# Editing a minibinder against human C11orf68

The target is the human UPF0696 protein C11orf68. The site considered here combines strands near its C-terminus with neighbouring helices and loops.

Target sequence: EDGFTAEHLAAEAMAADMDPWLVFDARTTPATELDAWLAKYPPSQVTRYGDPGSPNSEPVGWIAVYGQGYSPNSGDVQGLQAAWEALQTSGRPITPGTLRQLAITHHVLSGKWLMHLAPGFKLDHAWAGIARAVVEGQLQVAKVSPRAKEGGRQVICVYTDDFTDRLGVLEADSAIRAAGIKCLLTYKPDVYTYLGIYRANRWHLCPTLYESRFQLGGSARGSRVLDRANNVELT

Starting 82-residue minibinder: SETIEVTVTEETSPEEVAEEIVKALEEGAEKVRLTAYGREAIERALEAIIEVAKRLGRKVRITVTIETEDGKKKYIITISLE

The two are predicted to dock like this:
């Protein structure tokens, strides 16, 4: 019955993906226009369905910024999904290593750092810092959810292109911290998202590979990163 | 208050680095500091640290500092026992 919860979350994600996105694309838009764009579309004010008084009159699924080097490559998602279904009926054990191998085999290697913030100045300030880091080339691509009517927390996703590349994941964490972000970050490979595997799943898989906690101290500002698979805390 | 310094390169054996770290910590070093330049070197350093945790059977505390030096990423990893 875990499929009901995962199926519901997948349907909500599909709806947001299919609605229009507000995009600042550094590949086609001068960097000097970024500040005006950020002022026009603060994520705490862009509404999911275009409420009166918001800067958008139409639904917005996501607000995104694409860096100069962004090159979309989702990999073989259809093959991944087919292999996943075959695996589920095969009787073979499903483990974190199984998911990693599926992701490698089908070249579905992207993942993302996630942060959850309440609507308001902190969210808008964090998003602006992330957006600038993307346009300046320290990060590749990021998106933020629009404001929901019920006023729940919003999510910023900061993508990396290969979750098996620990260095690249750690470099993205460092770039997020350099943008002044102090909240908890969690890292989830896209393979889990494409297969609809969330915290509550029947295989007891943990979709979060890393946690990053801001840490003030030492010779430079840093973070404590927990590798959940190997029980190693990087502080 | 002894800190042992180790430089890790892309040619460094993670197993040999792990042995050196374990030896230093068992001999009473309070901290071991690894310095690595570049992507391959840091991966070897992280592999070594995982091996250290396995050999010691204890929680290992790691502090990572990332700096840019002449356009290259420099990784400074300080290792201590919990």

All structures and binding outcomes here come from computed models of the complex, not from measurements.

## Ile66→Lys

The starting design has no reliable placement on the target. What does Ile66→Lys, in the binder's third strand, do?

The candidate ranks just as poorly, with no trustworthy contacts to interpret. The edit is dropped.

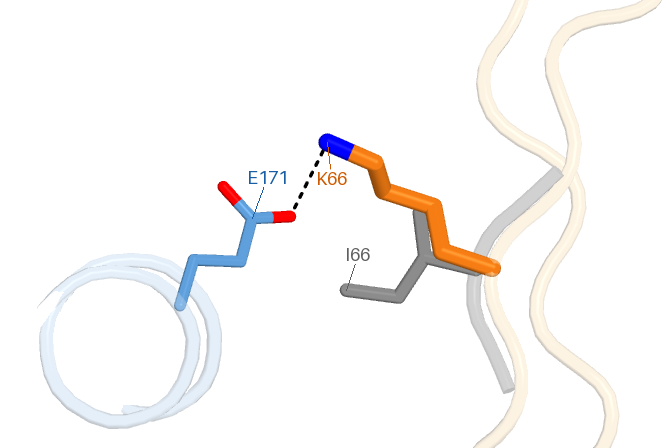
Ile66→Lys with target Glu171; the old side chain is gray, the new one orange and target residues blue. These views use one predicted model apiece and draw its polar contacts as dashes; the text goes by what most predictions agree on, which may be fewer bonds.

## Lys59→Arg/Val60→Ile/Thr63→Val

What follows from three conservative edits, Lys59→Arg in a binder loop and Val60→Ile/Thr63→Val in the third strand?

The ranking stays as low as before and the placement remains uncertain, so the starting design stands.

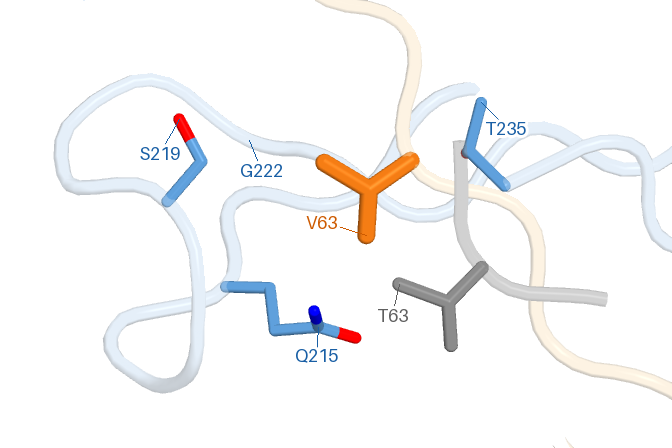
Thr63→Val with target Gln215, Ser219, Gly222 and Thr235.

## Lys59→Arg/Val60→Ile/Glu67→Arg

What if Lys59→Arg/Val60→Ile comes instead with Glu67→Arg, a charge reversal in the third strand?

No gain or loss is predicted. The binder still lacks a dependable position, and none of the edits is kept.

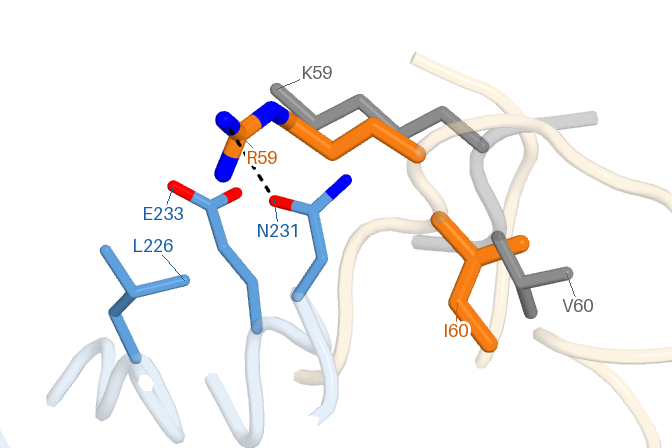
Lys59→Arg/Val60→Ile with target Leu226, Asn231 and Glu233.

## Val64→Met

Binder Val64, also in the third strand, has no established partner. How does the longer, more flexible methionine fare?

It brings a large predicted gain and is carried forward. The binder now has a defined position, with Met64 against target Leu234 and the third strand forming backbone hydrogen bonds to the target's C-terminal strand. The added hydrophobic reach may steady this pairing in a design with few other anchors.

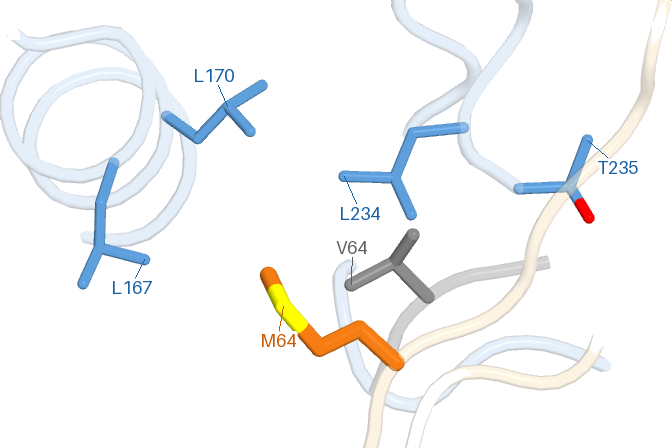
Val64→Met with target Leu167, Leu170, Leu234 and Thr235.

## Ile66→Lys/Ile77→Tyr

Neither binder Ile66 nor Ile77, in the fourth strand, touches the target consistently. What happens when they become lysine and tyrosine?

Predicted affinity decreases sharply, and the placement becomes unreliable. Lost side-chain contacts cannot explain this. Removing two strand-favoring isoleucines might unsettle this version of the binder's sheet. The pair is dropped.

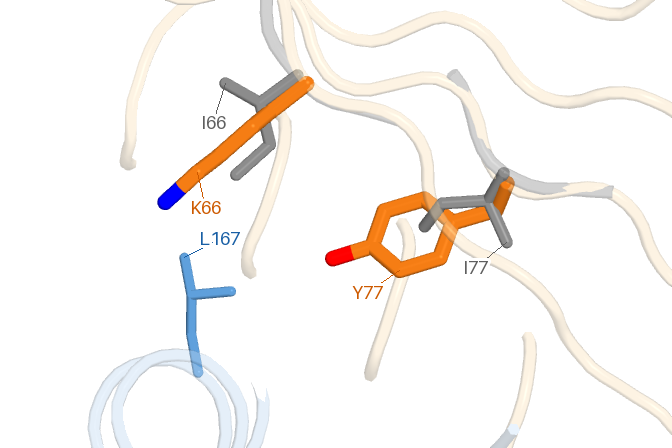
Ile66→Lys/Ile77→Tyr with target Leu167.

## Val60→Ile/Ile62→Val/Ile66→Lys

Binder Val60 pairs its backbone with target Asn231 and Glu233. Ile62 pairs with target Glu233 and Thr235 while resting against Val232 and Leu234, and Ile66 has no steady partner. How does editing all three turn out?

The candidate ranks far worse than the best design so far and no longer docks convincingly. Reduced packing at position 62 is one possible cause, though this combination cannot isolate it.

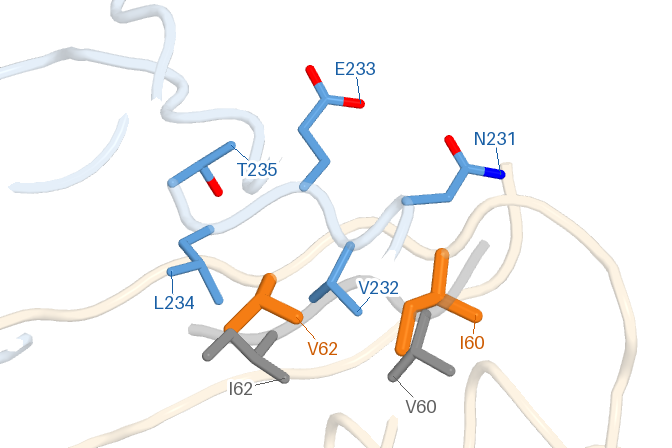
Val60→Ile/Ile62→Val with target Asn231 through Thr235.

## Arg58→Gln/Lys59→Leu/Val60→Trp

In the binder's loop, Arg58 grazes target Asn231, while Lys59 lies against it and forms a salt bridge with target Glu233. What comes of removing both charges and enlarging the strand-pairing Val60 to tryptophan?

These edits are expected to hurt greatly, and no credible placement remains. The missing salt bridge or added bulk beside the paired strands could be responsible. All three are discarded.

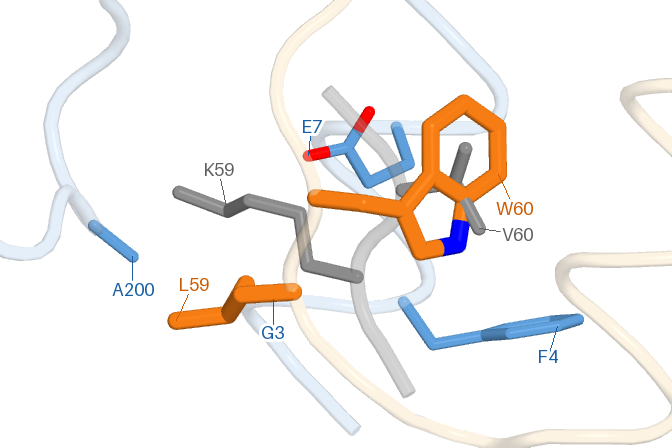
Lys59→Leu/Val60→Trp with target Gly3, Phe4, Glu7 and Ala200.

## Ile62→Val

Binder Ile62 sits against target Val232 and Leu234. What does trimming it by one carbon do on its own?

The result is a large predicted loss, with no reliable docking, so Ile62 stays. Valine can make the same backbone bonds, which suggests that the interface, as it stands, depends on isoleucine's extra packing.

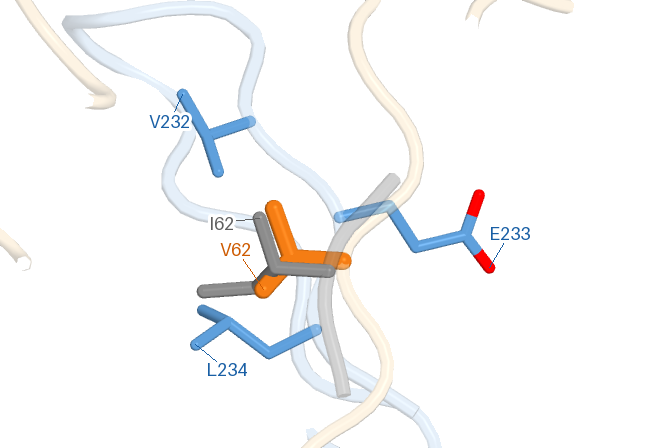
Ile62→Val with target Val232, Glu233 and Leu234.

## Leu46→Trp/Arg61→Thr/Ile66→Lys

Leu46, in the binder's second helix, only brushes target Arg166 and Leu167. Third-strand Arg61 forms a salt bridge with target Glu233 and contacts Thr235, while Ile66 makes no lasting contact. How do tryptophan, threonine and lysine compare?

Predicted affinity increases greatly, making this the best design so far. Trp46 lies against target Arg166, Val232 and Leu234, Lys66 meets Leu167, and Thr61 keeps only light contact with Glu233 and Thr235.

The binder also shifts. Its Arg39 leaves target Asp165, Leu167 and Glu171 for a salt bridge with Asp162 and a hydrogen bond to Thr164, and its Glu43 gains a salt bridge with target Arg100. The broad indole ring plausibly anchors the helix, although the three edits share the result.

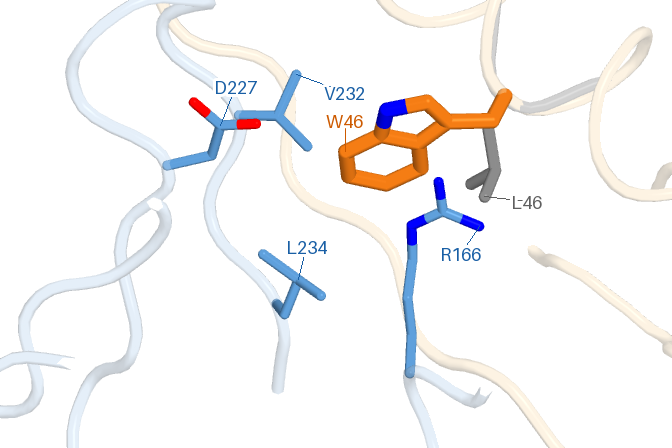
Leu46→Trp with target Arg166, Asp227, Val232 and Leu234.

## Trp46→Ala

Binder Trp46 spans target Arg166, Val232 and Leu234. What happens with alanine in its place?

The candidate ranks far worse. The binder docks differently, with Ala46 against target Ala11 and Met14. This single edit supports the idea that a large side chain here holds the helix on the site, and Trp46 is retained.

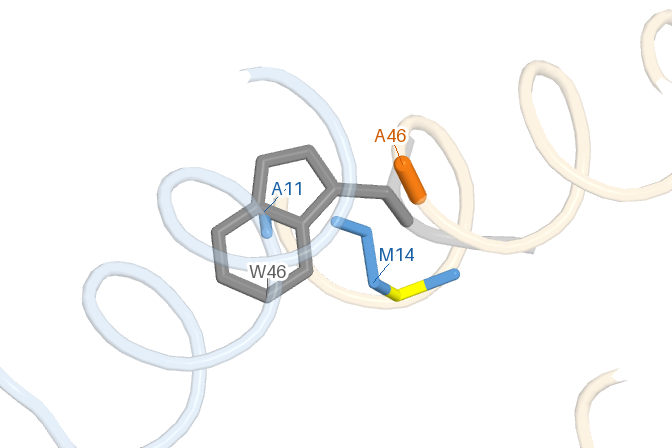
Trp46→Ala with target Ala11 and Met14.

## Lys59→Arg/Val60→Ile

Binder Lys59 touches target Asn231 and forms a salt bridge with Glu233, close to the like-charged Arg224. Binder Val60 contributes backbone bonds. How do arginine and isoleucine fare in this setting?

Together they give a predicted loss and are not kept. Arg59 reaches target Leu226 and hydrogen-bonds to Asn231 but loses the salt bridge. Ile60 picks up target Val232 as Trp46 lets go of it. These trades may be unfavorable here, but the contacts single out neither edit.

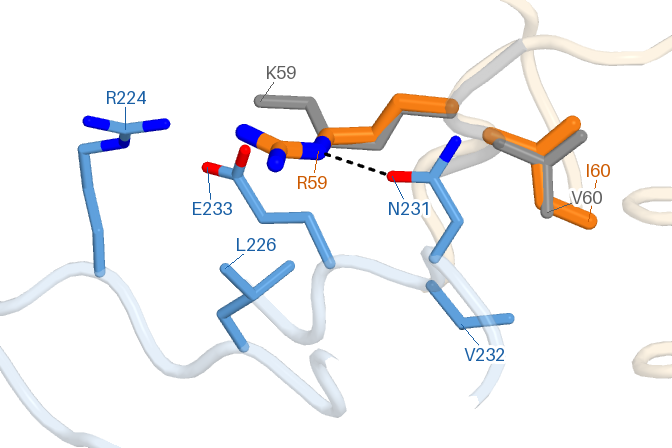
Lys59→Arg/Val60→Ile with target Arg224, Leu226, Asn231, Val232 and Glu233.

## Ile62→Val/Ile77→Tyr

Binder Ile62 still contacts target Val232 and Leu234, and Ile77 has no regular partner. What do valine and tyrosine do together?

The candidate ranks better, and both edits are carried forward. Val62 gives up target Leu234 but keeps Val232 and the backbone pairing. Tyr77 just reaches target Arg166, and binder Tyr75 gains a hydrogen bond to the backbone of target Leu167. Support from Trp46 and the fourth strand may explain why the shorter valine is now tolerated.

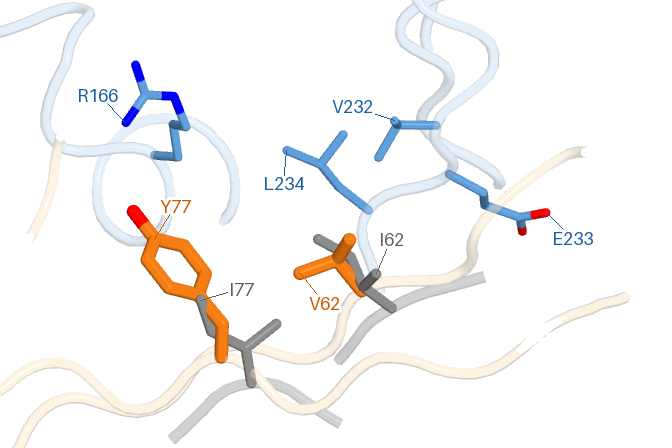
Ile62→Val/Ile77→Tyr with target Arg166, Val232, Glu233 and Leu234.

## Thr61→Arg

Binder Thr61 now rests against target Thr235. What does restoring the original arginine do?

Predicted affinity is about the same, so Thr61 stays. Arg61 regains the salt bridge with target Glu233 but approaches the positive Arg224. Binder Lys66 loses a salt bridge with target Asp165, and Tyr75 its bond to Leu167. The gains and costs appear to cancel.

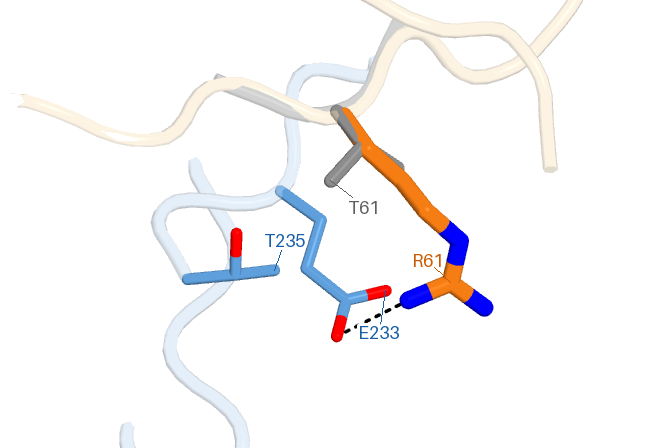
Thr61→Arg with target Glu233 and Thr235.

## Lys59→Arg

Binder Lys59 still lies against target Asn231 and pairs its charge with Glu233. What does arginine alone change?

The ranking hardly moves, and lysine remains. Arg59 trades the salt bridge for a hydrogen bond to target Asn231 and contact with Leu226, near the positive Arg224 and Arg228. Binder Glu82 gains a salt bridge with Arg224, which may help even the balance.

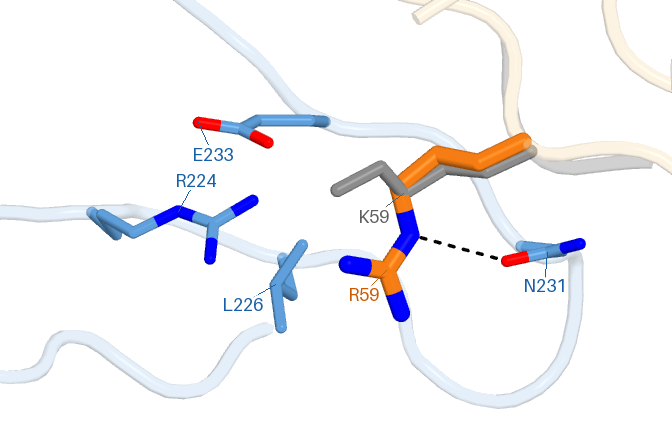
Lys59→Arg with target Arg224, Leu226, Asn231 and Glu233.

## Val60→Ile/Met64→Val

Binder Val60 engages the target through its backbone, while Met64 contacts target Arg166, Leu167, Leu170 and Leu234. What if the first grows and the second returns to valine?

The pair is expected to help slightly and is kept. Ile60 reaches target Val232, which Trp46 releases. Val64 retains target Leu167 and Leu170 and adds a backbone bond with Thr235. Binder Val62 regains Leu234, and Tyr77 settles against Arg166. With other anchors present, methionine's reach seems dispensable.

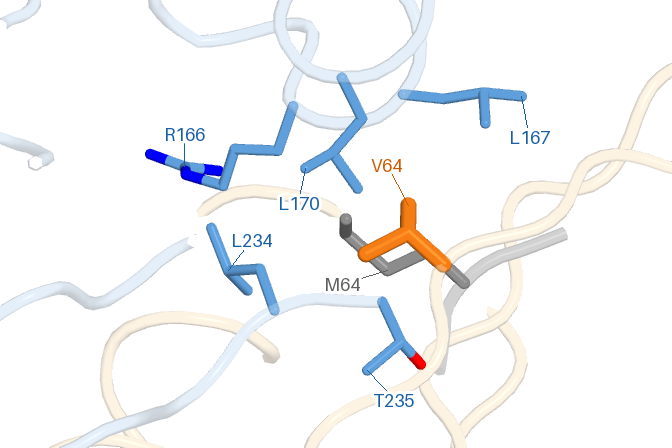
Met64→Val with target Arg166, Leu167, Leu170, Leu234 and Thr235.

## Lys59→Gln/Thr61→Leu/Val64→Phe

Binder Lys59 forms its salt bridge with target Glu233, Thr61 skims Glu233 and Thr235, and Val64 meets Leu167, Leu170 and the Thr235 backbone. How do glutamine, leucine and phenylalanine compare?

Predicted affinity decreases, and the edits are dropped. Gln59 hydrogen-bonds to target Glu233 without a charge, and Leu61 leans on Thr235. Phe64 adds target Arg166 and Leu234 but loses its backbone bond, while binder Trp46 and Val62 both lose Leu234. The ring may crowd its neighbours, though the lost salt bridge could also matter.

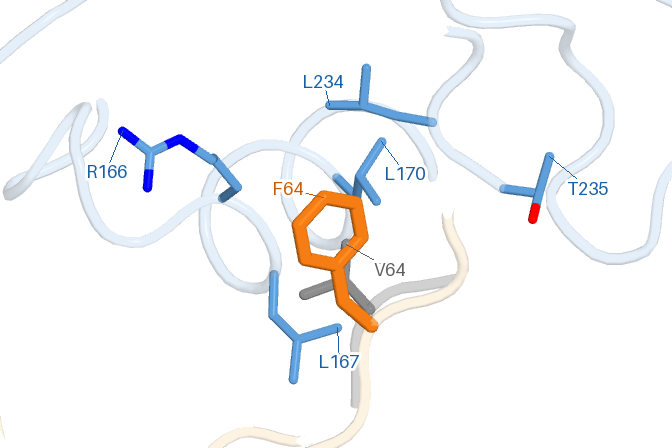
Val64→Phe with target Arg166, Leu167, Leu170, Leu234 and Thr235.

## What this target wants from a binder

The best design overall is the Val60→Ile/Met64→Val candidate, which has a confidently predicted interface and ranks far better than the start. Its net edits are Leu46→Trp/Val60→Ile/Arg61→Thr/Ile62→Val/Ile66→Lys/Ile77→Tyr.

Final sequence: SETIEVTVTEETSPEEVAEEIVKALEEGAEKVRLTAYGREAIERAWEAIIEVAKRLGRKITVTVTKETEDGKKKYIYTISLE

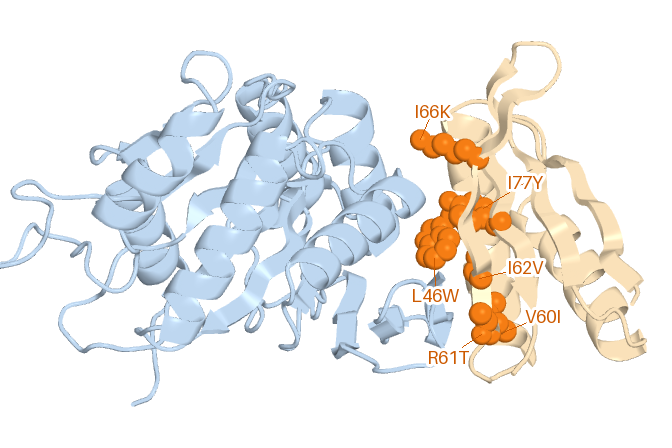
The final complex, with the target pale blue, the binder pale orange and side chains that differ from the start as orange spheres.

The predictions favor a binder strand whose positions 60, 62 and 64 pair with the backbone of target Asn231, Glu233 and Thr235. Compact, branched hydrophobic side chains there cover target Val232, Leu234, Leu167 and Leu170.

They also favor a large aromatic at binder position 46, against target Arg166 and Leu234. Complementary charges surround it in the model: binder Arg39 meets target Asp162, and binder Glu43 and Glu47 meet target Arg100. Binder Lys66, Tyr75 and Tyr77 add packing and hydrogen bonds around target Arg166 and Leu167. A positive side chain appears to suit position 59, while position 61 accepts threonine or arginine.

The predictions argue against cutting Trp46 down to alanine, or shortening position 62 before other anchors are present. Less certainly, since these edits came in groups, they disfavor neutralizing position 59 and placing bulky aromatics at 60 or 64.